Researcher: A methionine sits among the helical residues of this site, on a DUF1836 domain-containing protein from a Bacillota bacterium.

The target sequence is: MNEKYLPGTVIEDSDENGIAFSMFEKMAAVTGGLNLSQICSITGLEPSTIQNWVKRGWVSRPNGKKYNAVQLARILIINMLRNTMQLEKIALLLEYVNGKVDDLSDDIIDETELYNLLCASLQALRQCHGISAQIIQKVTEEQLQKYQEPFPGAAVRLRKALVIMMLAYASGLIRLQAEELLSGLLA

The starting minibinder is: SIEDMSKEEKKELRKKLPIQYPQILDAQKIVRKMEPSPVTRIMANILETGRQEAIRKYKLASQ

In silico complex, binder last:
């Protein structure tokens, strides 16, 4: 499996997918947040798309036109999955994990940690020979070994959601590979 | 807008920004030493935008 971009972004990252996000996280912390243009530069999304997701309640409202690292992580997760899942279903999946977007009291994982966990899981999957539901289940189980649930049942919910996200994203990568092979025949 | 700040908001900014501004400058030094790439270009933009905003906010909060 060959990944050209950091998941959910248009930024090429040939070394390690999680490093670029941690740097954006630090930049957001130091400056008090990212503006919409900066989010668009990272994601390749149009401003209207991000603003619509906020209007729909899928991403929390920016504070003073600034997005924090949690909001960036959520935008990246939606963006990496939307080519293979309907946006409404992505929203339901995220609600299954952390409840409503503006209510953090029942969260089982910070969404920056969820994004990093997704990236680590995809990197581990890259080291495997093949892609299957069984391989993805094993990879997610291994990546969750250090996860400490905030309440009983949280780890089970997180594992189920992570498997779904991994399968959805991986299916998109397989589809892109088929399209690239076809493009090579038609050149 | 920043021009609509309360006296309490201005007071908090006057405390916060002298700490934040040197942190932005330090981060800029780090990024400038990194190998140029699409990632470092975006980081440089974030930091410069933040630096200019901090200067403007401090001036307004000090009026």
């Amino acid at each position: 499996m060959n990944e050209k971009y950091l998941p959910g972004t248009v930024i090429e990252d040939s070394d390690e997918n999680g490093i670029a996000f941690s740097m954006f996280e630090k930049m957001a912390a130091v400056t008090g947040g990212l503006n919409l243009s900066q989010i668009c530069s990272i994601t390749g999304l149009e401003p209207s798309t991000i603003q619509n997701w906020v209007k729909r309640g899928w991403v929390s409202r920016p504070n003073g036109k600034k997005y924090n690292a949690v909001q960036l992580a959520r935008i990246l997760i939606i963006n990496m999955l939307r080519n293979t899942m309907q946006l409404e279903k992505i929203a339901l999946l995220l609600e299954y994990v952390n409840g409503k977007v503006d209510d953090l009291s029942d969260d089982i994982i910070d969404e920056t940690e969820l994004y990093n966990l997704l990236c680590a899981s995809l990197q581990a999957l890259r080291q495997c020979h093949g892609i299957s539901a069984q391989i993805i289940q094993k990879v997610t189980e291994e990546q969750l070994q250090k996860y400490q649930e905030p309440f009983p049942g949280a780890a089970v919910r997180l594992r189920k959601a992570l498997v779904i996200m991994m399968l959805a994203y991986a299916s998109g990568l397989i589809r892109l590979q088929a399209e690239e092979l076809l493009s090579g025949l038609l050149a | 807008s920043i021009e609509d700040m309360s006296k309490e908001e201005k007071k908090e900014l006057r405390k916060k920004l002298p700490i934040q501004y040197p942190q932005i400058l330090d981060a800029q030094k780090i990024v400038r030493k990194m190998e140029p790439s699409p990632v470092t270009r975006i980081m440089a933009n974030i930091l410069e935008t933040g630096r200019q905003e901090a200067i403007r906010k401090y001036k307004l909060a000090s009026q």

How do they meet?

Modeller: The structures are computed, and every effect comes from comparing predicted interfaces, with nothing measured. The binder's second helix lays V39, I42, M43, I46 and L47 across a largely nonpolar target patch that includes that methionine, M27, along with I11, M23, F24 and L34. The same helix makes polar contacts with target Q38 and K66, while the first helix meets target V30.

Researcher: What does I24M do, in the binder's first helix?

Modeller: It is predicted to impair binding. Methionine rests against target V30 as isoleucine does, but binder Q20 loses its hydrogen bond to the V30 backbone. The longer side chain may shift how this helix sits. The starting sequence remains the working design.

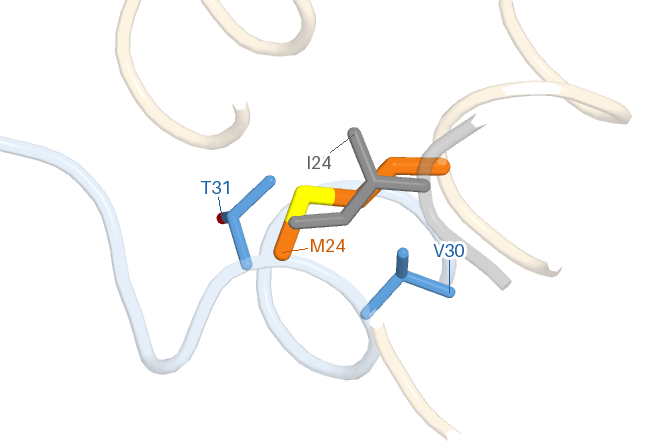
Binder substitution I24M with target V30 and T31, showing the old side chain in gray, the new one in orange and target residues in blue. The close-ups each come from a single predicted structure, whose polar contacts are dashed; some don't hold up in repeat predictions, and the text doesn't count them.

Researcher: And E53N, in the second helix?

Modeller: The modelled interaction gets much weaker. Binder E53 forms a salt bridge with target K66, which the shorter, neutral asparagine hardly reaches. Binder Q20 again loses its hydrogen bond, and a new one from binder T49 to target Q38 apparently cannot compensate. E53 stays.

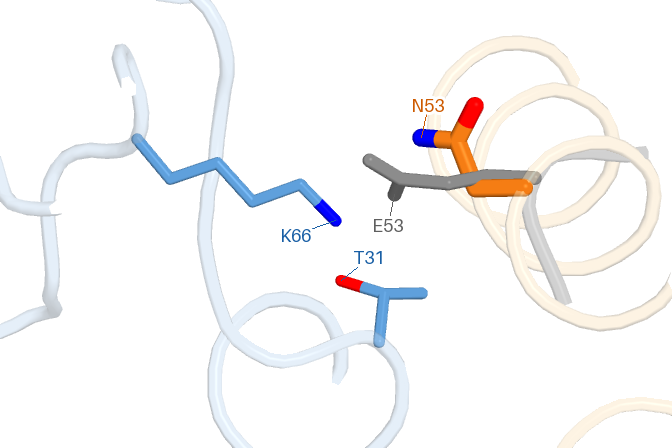
Binder E53N with target T31 and K66.

Researcher: What about I46D, also in the second helix?

Modeller: The predicted effect is strongly negative. Isoleucine nestles among target F24, M27, L34 and Q38, whereas the aspartate variant has no reliable placement. Burying a charge in such nonpolar surroundings is probably costly, and I46 is kept.

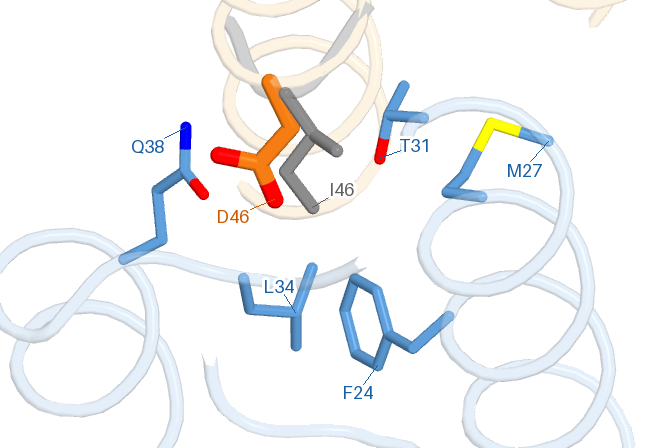
Binder I46D laid onto the earlier design's pose, with target F24, M27, T31, L34 and Q38.

Researcher: How does A27G fare, in the first helix?

Modeller: That variant is far less likely to bind, by the model. Binder A27 only grazes target M27, and with glycine the binding arrangement becomes uncertain. So small a contact explains little, but glycine's flexibility may destabilize the helix. The substitution is dropped.

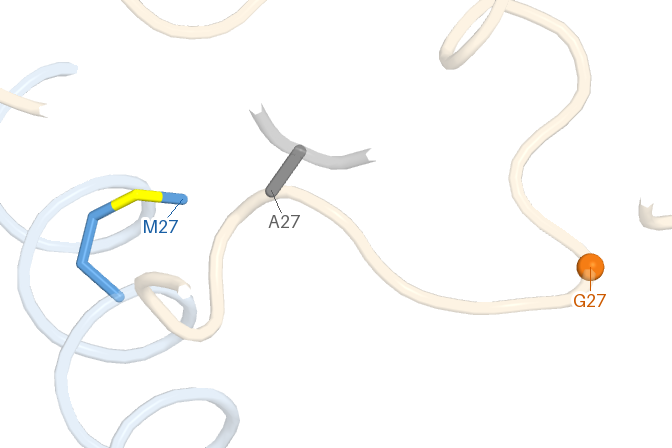
Binder A27G laid onto the earlier design's pose, beside target M27.

Researcher: And A27E at the same position?

Modeller: It is predicted to improve binding. Glutamate extends along target K26, M27 and V30 and forms a salt bridge with K26. Elsewhere, binder I24 and I46 gain contact with target T31, and binder T49 hydrogen-bonds to target Q38. Both reach and charge could contribute. E27 enters the working design.

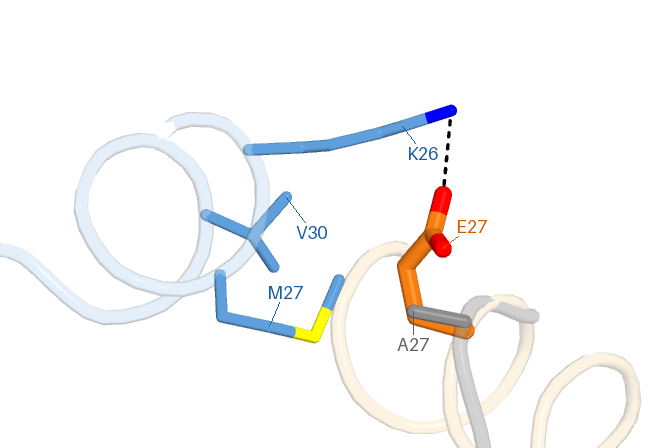
Binder A27E with target K26, M27 and V30.

Researcher: The next step is N45Q, in the second helix. What happens?

Modeller: The modelled interaction gets weaker. Binder N45 hydrogen-bonds to target Q38, but glutamine only brushes it. Binder Q20 also loses its bond to target V30, and binder M43 and I46 lose contact with target F24 and T31, respectively. The amide seems poorly positioned when carried one carbon farther out, so N45 stays.

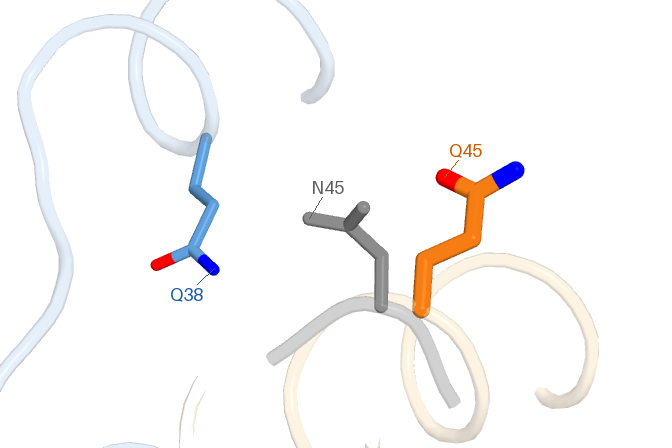
Binder N45Q with target Q38.

Researcher: What of L47M, farther along that helix?

Modeller: It is predicted to impair binding severely. Leucine lies against target M27, and the methionine variant cannot be placed with confidence. Both side chains are nonpolar, which suggests that leucine's branched shape matters. The working design keeps L47.

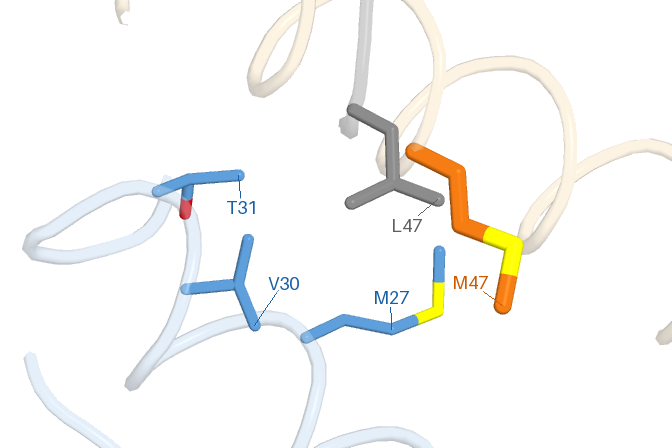
Binder L47M with target M27, V30 and T31.

Researcher: And M43N, a turn earlier?

Modeller: By the model, this variant is much less likely to bind. In the working design, M43 spans target M23, F24 and M27, while asparagine yields no dependable pose. A short polar amide is presumably a poor cover for that hydrophobic surface. M43 is retained.

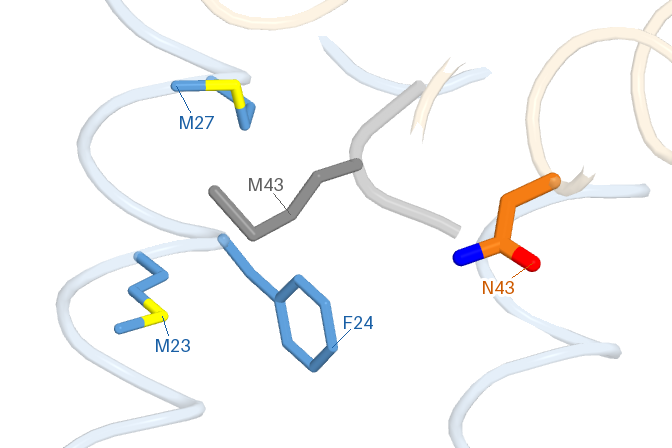
Binder M43N laid onto the earlier design's pose, with target M23, F24 and M27.

Researcher: What does P18K do, in the first helix?

Modeller: The predicted effect is positive. Neither proline nor lysine touches the target consistently, so contacts don't explain it. Proline lacks the backbone hydrogen used in helical bonding, and replacing it may steady the helix. K18 joins E27 in the working design.

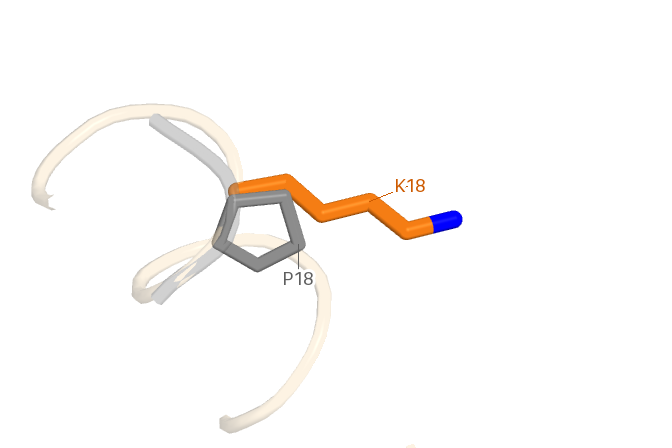
Binder P18K, with no target residue close enough to be drawn.

Researcher: Back in the second helix, how about I46H?

Modeller: The modelled interaction becomes far weaker. Histidine keeps isoleucine's current contacts with target M27, T31, L34 and Q38, and adds hydrogen bonds to T31, Q38 and the M27 backbone. However, binder V39 and I42 leave target F24, picking up target M23 and M27 respectively, and binder E27 loses target M27. The polar ring may disturb the surrounding fit more than its hydrogen bonds repay. I46 stays.

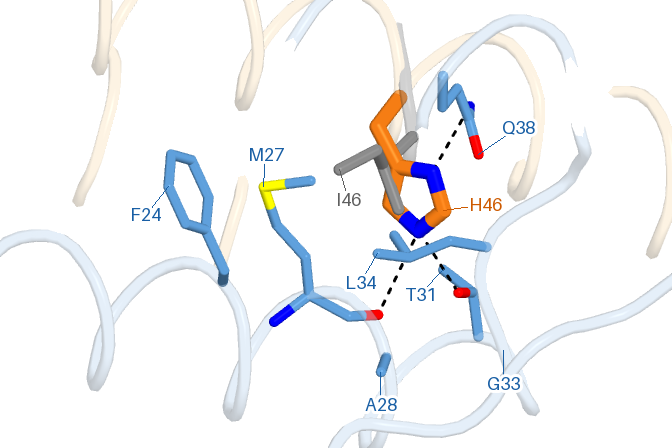
Binder I46H with target residues including F24, M27, T31, L34 and Q38.

Researcher: And E53Y, in the same helix?

Modeller: The predicted effect is about neutral. The salt bridge to target K66 gives way to tyrosine lying against that lysine. Given the result with asparagine, the position seems to need real contact with K66, through either charge or packing. The working design keeps E53.

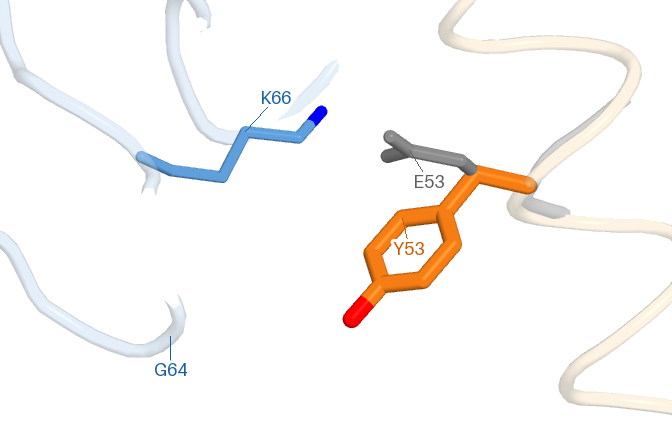
Binder E53Y with target G64 and K66.

Researcher: What does the model make of I46L?

Modeller: It is predicted to impair binding greatly. Isoleucine's fit against target M27, T31, L34 and Q38 is replaced by an uncertain pose. Leucine has the same size and similar hydrophobicity, so the position of the branch probably matters. The substitution is set aside.

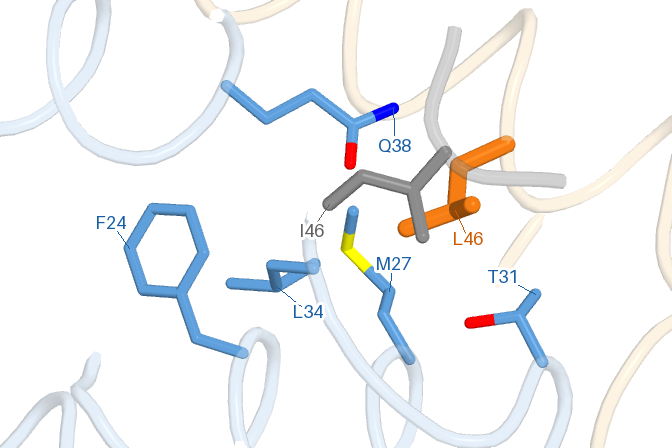
Binder I46L with target F24, M27, T31, L34 and Q38.

Researcher: How does E27Q compare, in the first helix?

Modeller: The variant is about as likely to bind, by the model. Glutamine loses the salt bridge but still lies along target K26, M27 and V30. That suggests the earlier gain over alanine owes more to packing than to charge. E27 is carried forward.

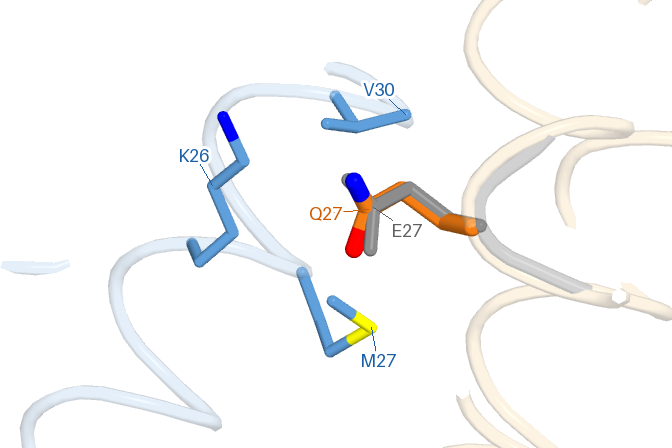
Binder E27Q with target K26, M27 and V30.

Researcher: And Q20I, earlier in that helix?

Modeller: The modelled interaction is essentially unchanged. Binder Q20 hydrogen-bonds to the backbone of target V30 and T31, whereas isoleucine scarcely meets V30, and binder I24 loses its V30 contact too. Those bonds appear dispensable, so their loss alone may not explain earlier setbacks. Q20 remains.

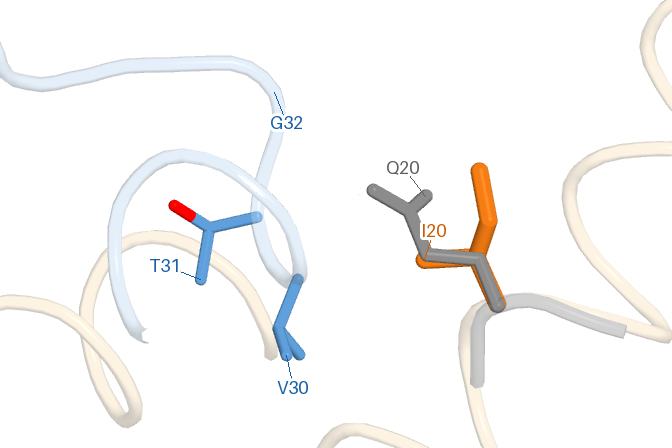
Binder Q20I with target V30, T31 and G32.

Researcher: What about I46N, in the second helix?

Modeller: Its predicted effect is sharply negative. Where isoleucine fits against target M27, T31, L34 and Q38, asparagine gives no trustworthy arrangement. It is uncharged, so charge alone cannot account for the losses here. A need for isoleucine's particular nonpolar shape would fit aspartate, histidine, leucine and asparagine alike. I46 is kept.

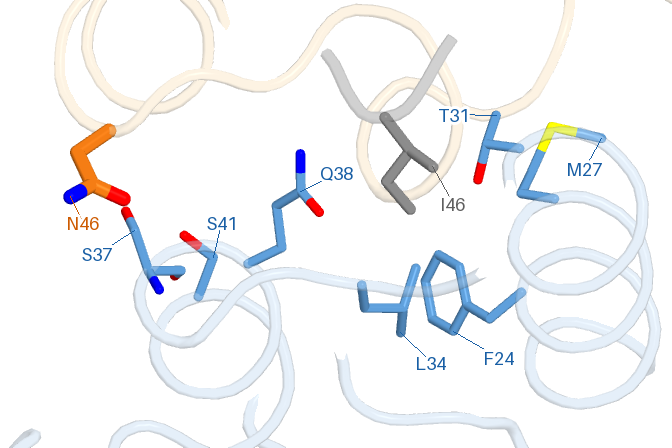
Binder I46N laid onto the earlier design's pose, with target residues including F24, M27, T31, L34 and Q38.

Researcher: Which design is best overall?

Modeller: The one carrying A27E and P18K. By the model, it is far more likely to bind than the starting design, and its interface is predicted with confidence.

Its sequence is: SIEDMSKEEKKELRKKLKIQYPQILDEQKIVRKMEPSPVTRIMANILETGRQEAIRKYKLASQ

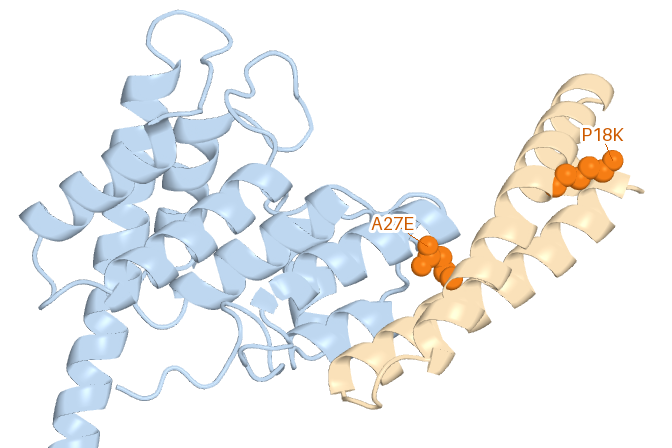
The whole final complex, with the target in pale blue, the binder in pale orange and the side chains changed by P18K and A27E as orange spheres.

Researcher: So what does this target want from a binder?

Modeller: The predictions favor a closely fitted nonpolar helix face over target M23, F24, M27 and L34, with isoleucine at binder position 46, methionine at 43 and leucine at 47. Binder V39 and I42 extend that face, though no step tests them. Around it, they favor asparagine at 45 to hydrogen-bond with target Q38, glutamate or tyrosine at 53 to engage target K66, and glutamate or glutamine at 27 to reach across target K26, M27 and V30. Isoleucine is preferred to methionine at binder position 24, and lysine to proline at 18, while 20 accepts glutamine or isoleucine.

On the binder, the predictions argue against glycine at 27, polar side chains at 43 or 46, and substitutions at 45 or 53 that fall away from their target partners. Even conservative swaps in the nonpolar face, such as I46L and L47M, are expected to cost a great deal of binding.